The target is an mRNA-degrading endonuclease from Pseudonocardia, the toxin of a MazEF toxin-antitoxin module. Its site spans several strands and the adjoining loops, and the binder is an antibody Fv.

Target sequence: MSEIRRGDIRRYEPVLARPGQSLYRVVVSPDAFNQSASPIVLGLHVVDHDPGGLLAVQTGSGGWALIPSIEGVHKRRLGEIVGRLTAEEREAVDRALKAVLDLD

Starting heavy and light chains: VH: QVQLVQSGAEVKKPGASVKVSCRASGYTFTDYIIHWVRQAPGQGLEWMGWSNPDSGKTNYTQKFQGRVTLTTDTSINTAYMELSRLRPDDTAVYYCARIPRFEFLLPLLDPWGQGTLVTVSS VL: QSVLTQPPSASGSPGQSVTISCTGTSNYDLGLYVVSWYQHHPGKAPKLMIYENRRRPSGVPDRFSGSKSGNTASLTVSGLQAEDEADYYCNSRASGNRVVFGGGTKLTVL

The two are predicted to dock like this:
């Protein structure tokens, strides 16, 4: 499996499969963290529909990154890379995360 | 047994339109996106577009925008591809195929319909 | 003009192995996408042989295998049989929710 990098959109293998569950995550943690001994990265769900409002970023690879869905994702649950955020999309995600988390 | 069964062969004159149907059975129709692909004689597979029966949304390649209309009728589990202003180089076998809606980032076309030959000649 | 390049033909004798390549062009990084492979016998519907780079659907014999390294995906057919003579297409995604196919490879069994 290729090295996990910030901005990767990867297949997600859930522990418990549920209908309608997102099967994709975009990695938003920094690469120093992603490539550390930590078993976890930070990711956002990628879905096939626009949820409306300002809390999603559309990706050029397909789908929408859901900003409030930020979570710890176990590295062994991440599979093949299926896309990557562009630089512009990463900046949009960064701005949205700062806004949702009320960071300066 | 999952099946996509397409309408029969058509012979058309240039300038006409054709509407190909693709009837689905053996699965939940709205859980899958329907793709349309054609193959002209001596050529490879050419992707035309997709339609999502759940949302009603569509996507076409730029080559076919303005001439192709993709629709679905969920009451009879059927997808349609209509191509207008036909030219002789639209002569091809037209296929429908499906991808799981929840696997939307995977190129996972399975199964395919049997194909519909559309011949455009004067 | 596909963003995926395949050799136009390949051949092998019964029992041998043949590998068909699928390479992204200069403006397309296949390393960022997954690949599927389809077998197409003339007059029949295409059949999915490999998905997600290396997985086989139920009913596809294990002599068909797939891999991807960097910008190149490969389909390997081992133990060639006469019925393996067909056209083979790689398939992936592109930006804007689009789907792309390679140009196809005609496999001849000698």
């Amino acid at each position: 499996m290729s090295e996990i990098r910030r901005g990767d959109i990867r297949r997600y293998e859930p522990v418990l499969a549920r209908p309608g569950q997102s099967l994709y995550r975009v990695v938003v943690s920094p690469d120093a963290f992603n490539q550390s001994a930590s078993p976890i990265v930070l990711g956002l769900h990628v879905v096939d529909h626009d949820p409306g409002g300002l809390l999603a970023v559309q990706t050029g690879s397909g789908g929408w990154a859901l900003i409030p869905s930020i979570e710890g994702v176990h590295k062994r649950r991440l599979g093949e890379i299926v896309g990557r955020l562009t630089a512009e999309e990463r900046e949009a995600v960064d701005r949205a995360l700062k806004a949702v988390l009320d960071l300066d | 047994q999952v099946q996509l069964v397409q309408s029969g062969a058509e012979v058309k004159k240039p300038g006409a339109s054709v509407k190909v149907s693709c009837r689905a059975s053996g699965y939940t129709f709205t859980d899958y996106i329907i793709h349309w692909v054609r193959q002209a004689p001596g050529q490879g597979l050419e992707w035309m577009g997709w339609s999502n029966p759940d949302s009603g949304k569509t996507n076409y390649t730029q080559k076919f925008q303005g001439r192709v209309t993709l629709t679905t009728d969920t009451s009879i589990n059927t997808a349609y591809m209509e191509l207008s202003r036909l030219r002789p180089d639209d002569t091809a076998v037209y296929y429908c195929a499906r991808i799981p809606r929840f696997e939307f980032l995977l190129p996972l076309l399975d199964p395919w319909g049997q194909g519909t030959l559309v011949t455009v000649s004067s | 003009q596909s963003v995926l390049t395949q050799p136009p033909s390949a051949s092998g004798s019964p029992g041998q192995s043949v590998t068909i390549s699928c390479t992204g062009t200069s403006n397309y990084d296949l390393g960022l996408y997954v690949v599927s492979w389809y077998q197409h016998h003339p007059g029949k519907a295409p059949k999915l042989m490999i998905y997600e780079n290396r997985r086989r659907p139920s009913g596809v014999p294990d002599r068909f295998s797939g891999s991807k390294s960097g910008n190149t995906a490969s389909l390997t057919v081992s133990g060639l049989q006469a019925e393996d003579e067909a056209d083979y297409y790689c398939n992936s995604r592109a930006s804007g929710n689009r789907v792309v196919f390679g140009g196809g490879t005609k496999l001849t069994v000698l």

Numbering is sequential along each chain. Residues marked heavy or light belong to the antibody. Nothing here is measured in a laboratory: all structures and outcomes are computed predictions. Each mutant is built on and compared with the baseline, the best design up to that point.

## Heavy E103I

Heavy E103, in CDR-H3, forms a salt bridge with target R11, packs on target L23 and makes a backbone hydrogen bond to target Y24. Binding is evaluated for E103I, which is predicted to hurt it severely. The mutant cannot be placed reliably on the target. Isoleucine removes the charge and branches close to the backbone, and either change could unsettle the loop. The starting design remains the baseline.

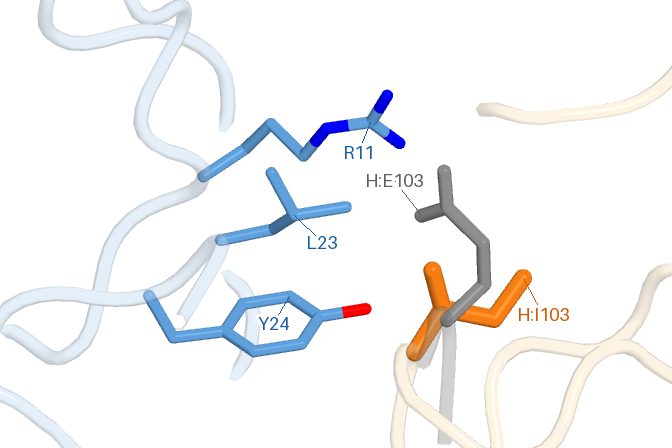
Heavy E103I is overlaid on the earlier pose near target R11, L23 and Y24, with the old side chain gray, the new one orange and the target blue. Throughout, dashed lines are the polar contacts of just the one model drawn; the text counts only contacts that most of the models share.

## Heavy L105I

Heavy L105, also in CDR-H3, rests against target Y24, G62 and V82, with a backbone hydrogen bond to Y24. Here L105I is examined, and predicted binding is greatly diminished. No dependable pose emerges, and the swap is dropped. Because isoleucine matches leucine in size and hydrophobicity, the position probably selects for shape.

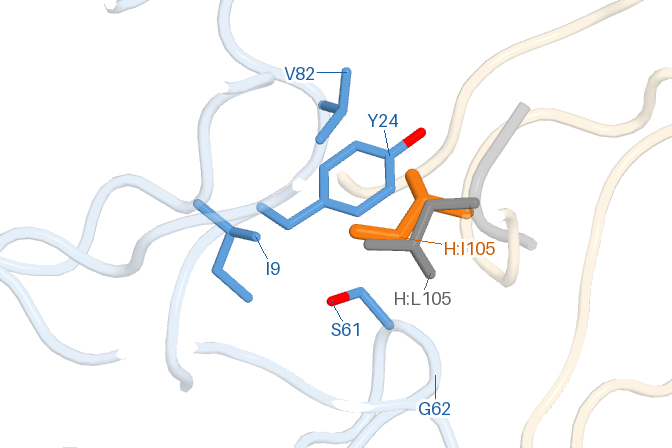
Heavy L105I is shown with target I9, Y24, G62 and V82.

## Heavy L105F with light E52N

This mutant pairs heavy L105F, at the same hydrophobic contact, with light E52N. Light E52, in CDR-L2, makes a salt bridge with target R11 and packs on target E80. The predicted grip loosens sharply, and neither swap is kept. The pose is uncertain. Phenylalanine may be too bulky and asparagine cannot form the salt bridge, but their effects cannot be separated.

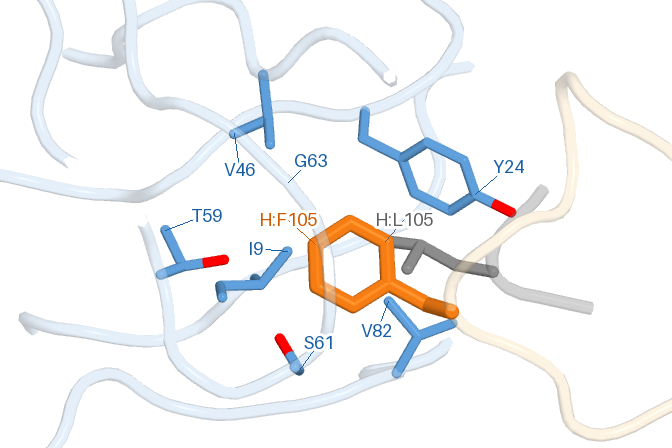
Heavy L105F is shown with target I9, Y24, V46 and V82.

## Heavy L105E

Glutamate replaces the leucine lying against target Y24, G62 and V82. Due to L105E, the modelled interaction is badly undermined. No reliable contacts can be assigned, but burying a carboxylate among nonpolar groups is likely to be costly. Leucine stays.

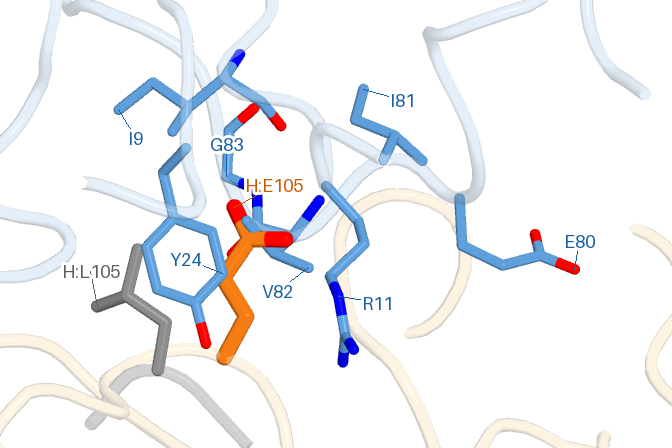
Heavy L105E is overlaid on the earlier pose near target I9, Y24 and V82.

## Light N53R

Light N53, in CDR-L2, only grazes target E80. Next to the baseline, the N53R mutant is predicted to bind far worse, and it is set aside. Its placement is unresolved. Arginine might seem a natural partner for a glutamate, and the contacts do not explain the loss.

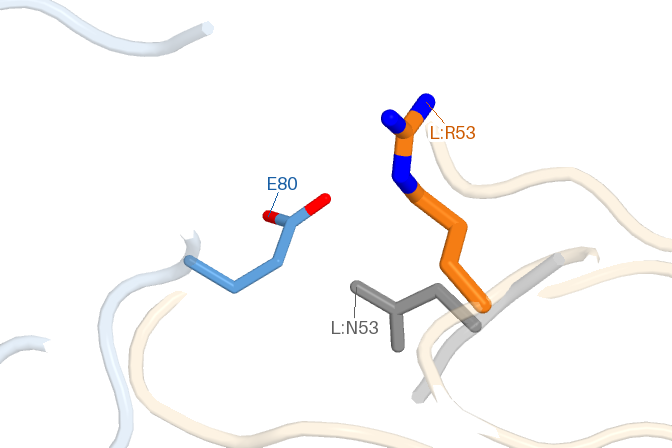
Light N53R is overlaid on the earlier pose beside target E80.

## Light E52Y/N53Y

Tyrosines replace both light E52, the partner of target R11, and light N53, at the edge of target E80. Binding is evaluated for E52Y/N53Y, which hurts it heavily in the prediction. The model finds no convincing pose. Loss of the salt bridge and crowding by adjacent rings are both plausible causes. The baseline is unchanged.

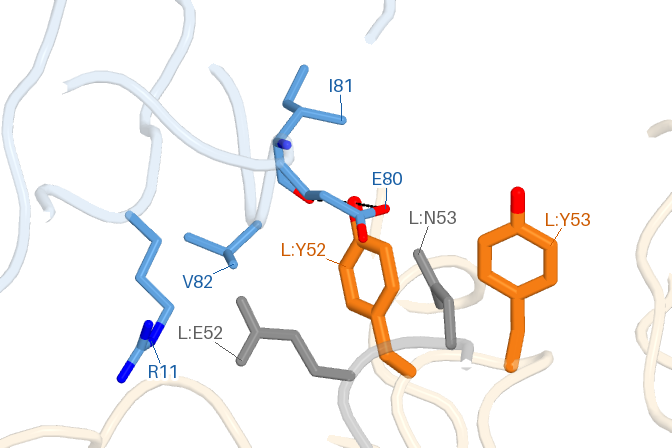
Light E52Y/N53Y is shown with target R11, E80, I81 and V82.

## Heavy R101Y with light G31D/L32I

Heavy R101, in CDR-H3, forms a salt bridge with target D48. In CDR-L1, light G31 brushes target I81, while light L32 packs on target R84 and shares a backbone hydrogen bond with target G83. Here heavy R101Y is examined with light G31D/L32I, and computed binding is strongly diminished. The pose is unreliable, and all are discarded. The lost charge pair or a stiffer CDR-L1 could be responsible.

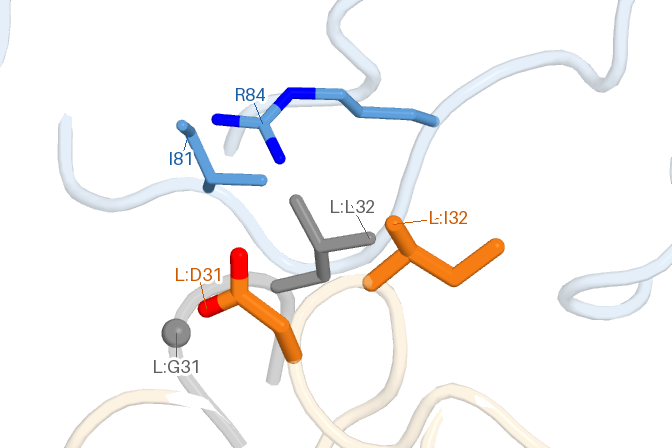
Light G31D/L32I is shown with target I81 and R84.

## Light V34Y

Light V34, in CDR-L1, packs on target E80 and V82. The predicted grip of the V34Y mutant loosens drastically. No trustworthy pose results, possibly because a space fitted to valine cannot take an aromatic ring. Valine is retained.

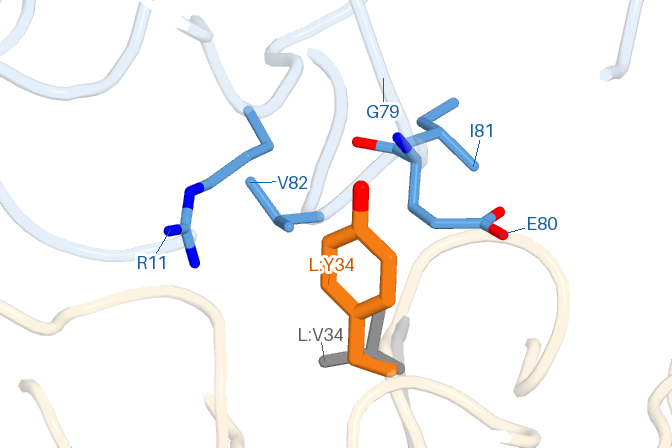
Light V34Y is overlaid on the earlier pose near target E80, I81 and V82.

## Heavy L105N

Asparagine, similar in shape to leucine but polar, takes the place against target Y24, G62 and V82. Due to L105N, the predicted interaction is deeply undermined, and the swap is rejected. The pose is again uncertain. Taken together, the swaps here suggest that the position needs both leucine's shape and its hydrophobicity.

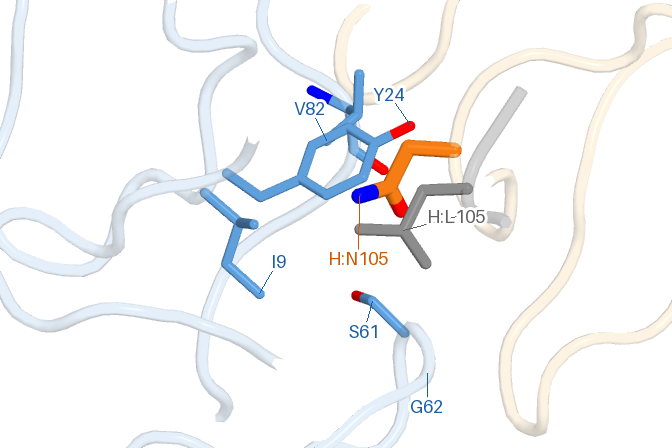
Heavy L105N is overlaid on the earlier pose near target Y24, G62 and V82.

## Heavy L106V with light R55K/N97I

Heavy L106, in CDR-H3, packs on target R11, and light R55, in CDR-L2, forms a salt bridge with target E13. Light N97, in CDR-L3, skims target G60 through G63. Next to the baseline, the mutant with heavy L106V and light R55K/N97I is predicted to bind better, and it becomes the new baseline.

Heavy V106 lightly touches target R11, Y24 and V82, and light I97 grazes target G62. Light K55 sits near the like charge of target R11, while light N53 gains a hydrogen bond to target E80. The smaller valine may let the loops settle, but the contacts explain little and no swap is isolated.

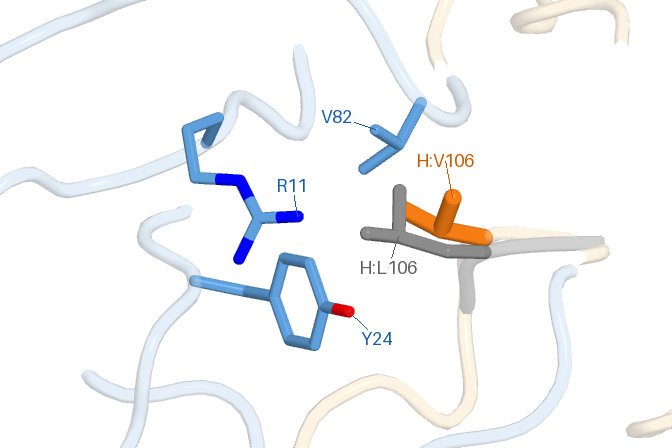
Heavy L106V is shown with target R11, Y24 and V82.

## Light Y33I

Light Y33, in CDR-L1, packs on target G83. Binding is evaluated for Y33I, which is predicted to hurt it. Isoleucine packs on both target V82 and G83, so lost contact is not the explanation. Tyrosine may support the loop's shape better, and it is kept.

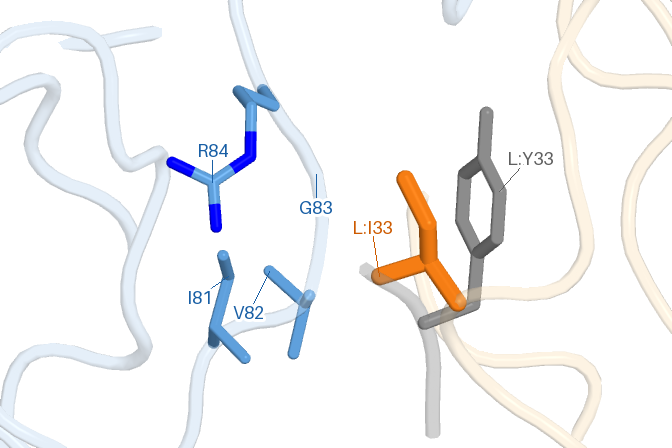
Light Y33I is shown with target I81, V82, G83 and R84.

## Light Y33F/R54P

Light Y33 lies against target G83, and light R54, in CDR-L2, forms a salt bridge with target E80. Here Y33F/R54P is examined, and modelled binding is severely diminished. No firm pose is obtained, and the pair is dropped. Proline removes the salt bridge and constrains the backbone, making it the likelier cause, though the missing tyrosine hydroxyl may contribute.

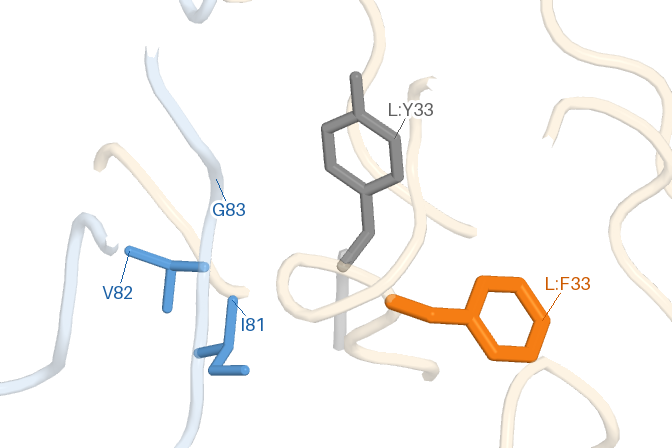
Light Y33F is overlaid on the earlier pose near target I81, V82 and G83.

## Heavy R101D/F102M with light K55N

In this baseline, heavy R101 only brushes target D48, heavy F102 packs on target L23, and light K55 lies near target R11. With heavy R101D/F102M and light K55N, the predicted grip loosens greatly. The pose is unresolved, and none is carried forward. Aspartate could repel target D48, although the other swaps cannot be excluded.

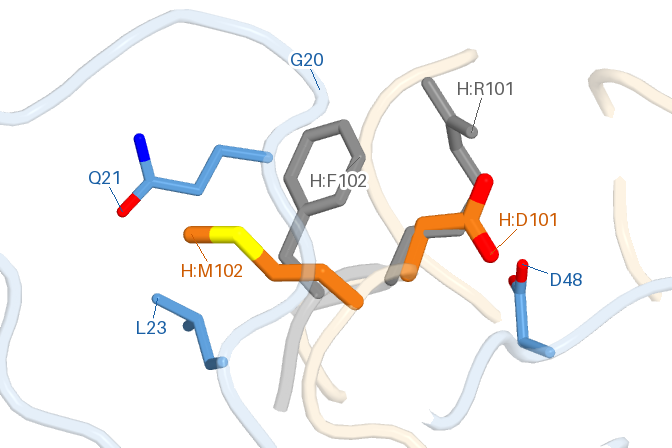
Heavy R101D/F102M is overlaid on the earlier pose near target G20, L23 and D48.

## Heavy F102A

Alanine replaces the CDR-H3 phenylalanine that packs on target L23. Due to F102A, the predicted interaction is greatly reinforced, and this mutant becomes the baseline. Alanine makes only slight contact with target L23 and Y24. The gain therefore probably comes from removing bulk, which may let the rest of CDR-H3 seat more easily.

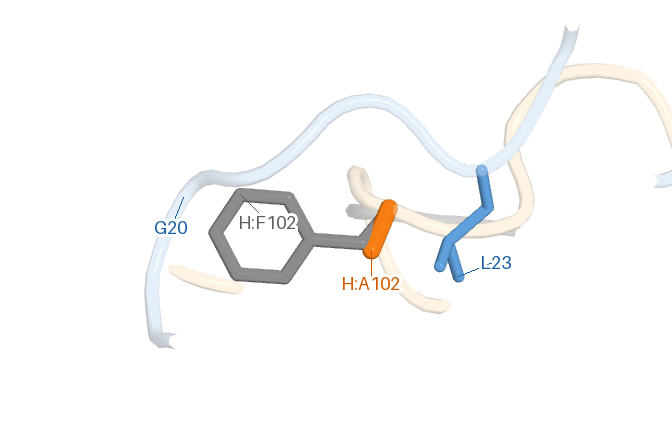
Heavy F102A is shown with target G20 and L23.

## Heavy E103W

Heavy E103 now forms a salt bridge with target R11 and hydrogen bonds, including a backbone one, to target Y24. Next to the baseline, the E103W mutant is predicted to bind about equally well, and it is not adopted.

Tryptophan packs on target R11 and L23 and keeps the backbone bond to Y24. Heavy F104 gains a backbone bond to that tyrosine, while heavy V106 loses its packing on it. The salt bridge thus appears replaceable. A broad ring against the arginine may compensate in a way that isoleucine, tried on the starting design, cannot.

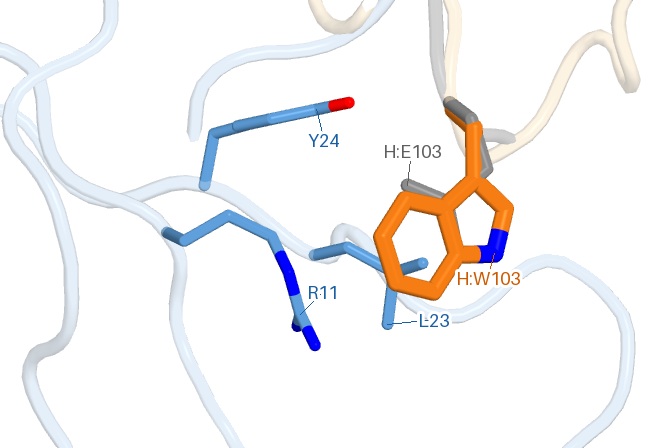
Heavy E103W is shown with target R11, L23 and Y24.

## Heavy A102M with light I97N/V99A

Heavy A102 grazes target L23 and Y24, light I97 now packs on target G62, and light V99 has no persistent target contact. Binding is evaluated for heavy A102M with light I97N/V99A, which hurts it in the prediction. Methionine restores packing on target L23, asparagine only skims target G60 and G62, and light A99 makes no steady contact. The result fits a preference for a small residue at heavy 102, though the light swaps may also matter. The baseline stands.

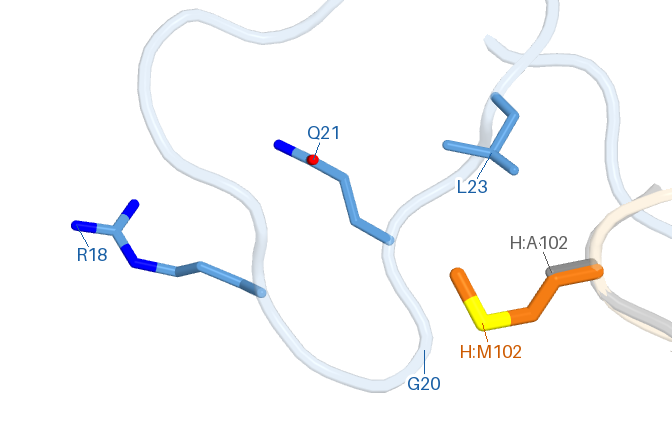
Heavy A102M is shown with target R18, G20, Q21 and L23.

## Light L32K/I97E

Light L32 packs on target R84 and bonds through its backbone to target G83, while light I97 rests on target G62. Here L32K/I97E is examined, and predicted binding is enhanced. Both swaps enter the baseline.

The new residues keep those contacts, and heavy E103 loses its backbone bond to target Y24, so the contacts do not account for the gain. These positions may be exposed enough to suit long side chains that pack with their stems and leave their charges in water.

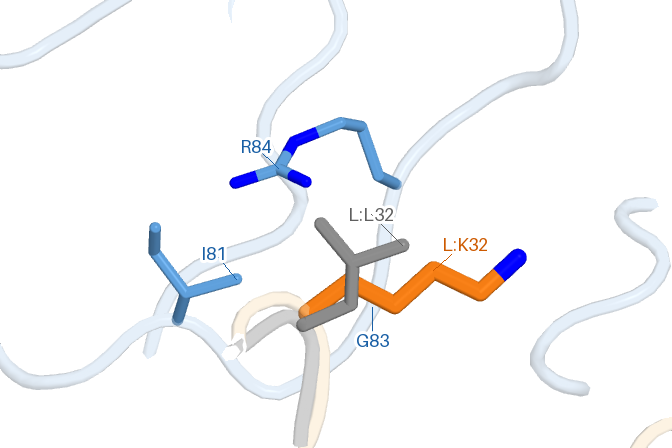
Light L32K is shown with target I81, G83 and R84.

## Light Y33V/V34I

Light Y33 now lightly touches target S61, I81 and V82, and light V34 packs on target E80 and V82. The predicted grip of the Y33V/V34I mutant loosens markedly, and the pair is rejected.

Light V33 grazes target I81 and V82, and light I34 keeps the former valine's contacts. However, light K32 now lies close to the like charge of target R84, and light E52 stops packing on target E80. The light loops may have shifted, through either swap or both.

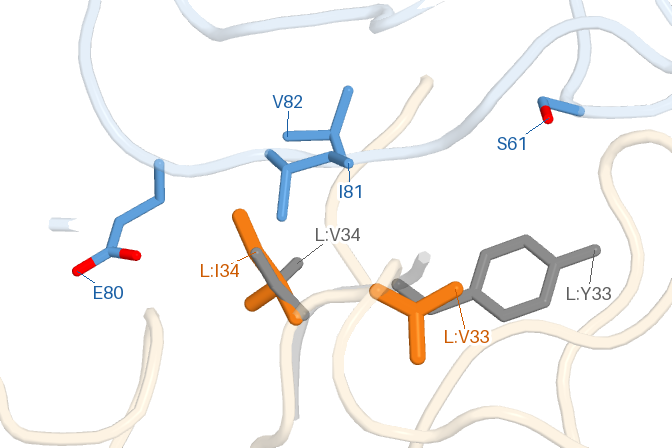
Light Y33V/V34I is shown with target S61, E80, I81 and V82.

## Final design and target preferences

The best design carries heavy F102A/L106V and light L32K/R55K/N97E. It is predicted to bind far better than the starting design, with a confidently modelled interface.

Final sequences: VH: QVQLVQSGAEVKKPGASVKVSCRASGYTFTDYIIHWVRQAPGQGLEWMGWSNPDSGKTNYTQKFQGRVTLTTDTSINTAYMELSRLRPDDTAVYYCARIPRAEFLVPLLDPWGQGTLVTVSS VL: QSVLTQPPSASGSPGQSVTISCTGTSNYDLGKYVVSWYQHHPGKAPKLMIYENRKRPSGVPDRFSGSKSGNTASLTVSGLQAEDEADYYCNSRASGERVVFGGGTKLTVL

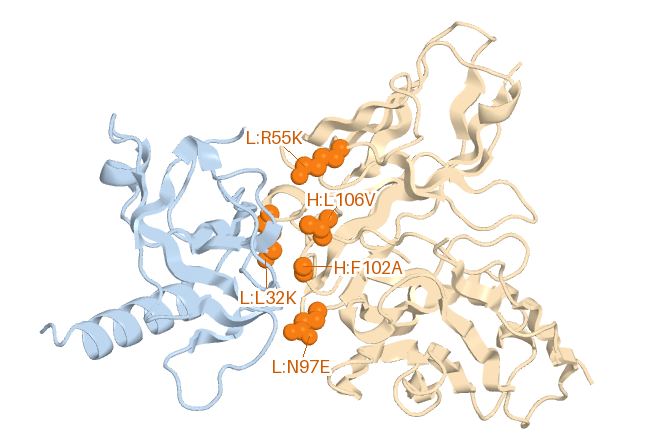
The final complex is shown with the target pale blue, the antibody pale orange and the side chains that differ from the start as orange spheres.

The predictions favor a hydrophobic center in CDR-H3. Heavy F104, which is never swapped, covers target Y24, V46, V47, D48 and G63. Leucine is preferred at heavy 105, against target Y24, G62 and V82, and heavy V106 adds packing on Y24. Heavy 102 does best with a small side chain, the clearest gain from a single swap. Heavy 103 accepts glutamate or tryptophan against target R11.

Around this center, the favored design pairs light E52 with target R11, light N53 and R54 with target E80, light K55 with target E13, and light D29 with target R84. Backbone hydrogen bonds join light K32 to target G83 and light G96 to target G60, and light R93 bonds to the backbone of target S61. Light 32 and 97 accommodate long charged residues, while tyrosine at light 33 and valine at light 34 outperform the alternatives tried.

The predictions disfavor isoleucine at heavy 103, every tested replacement of heavy L105, and bulk at heavy 102 or light 34 and 53. Mutants that remove heavy R101 or light E52 or R54 also fare poorly, although each carries other swaps.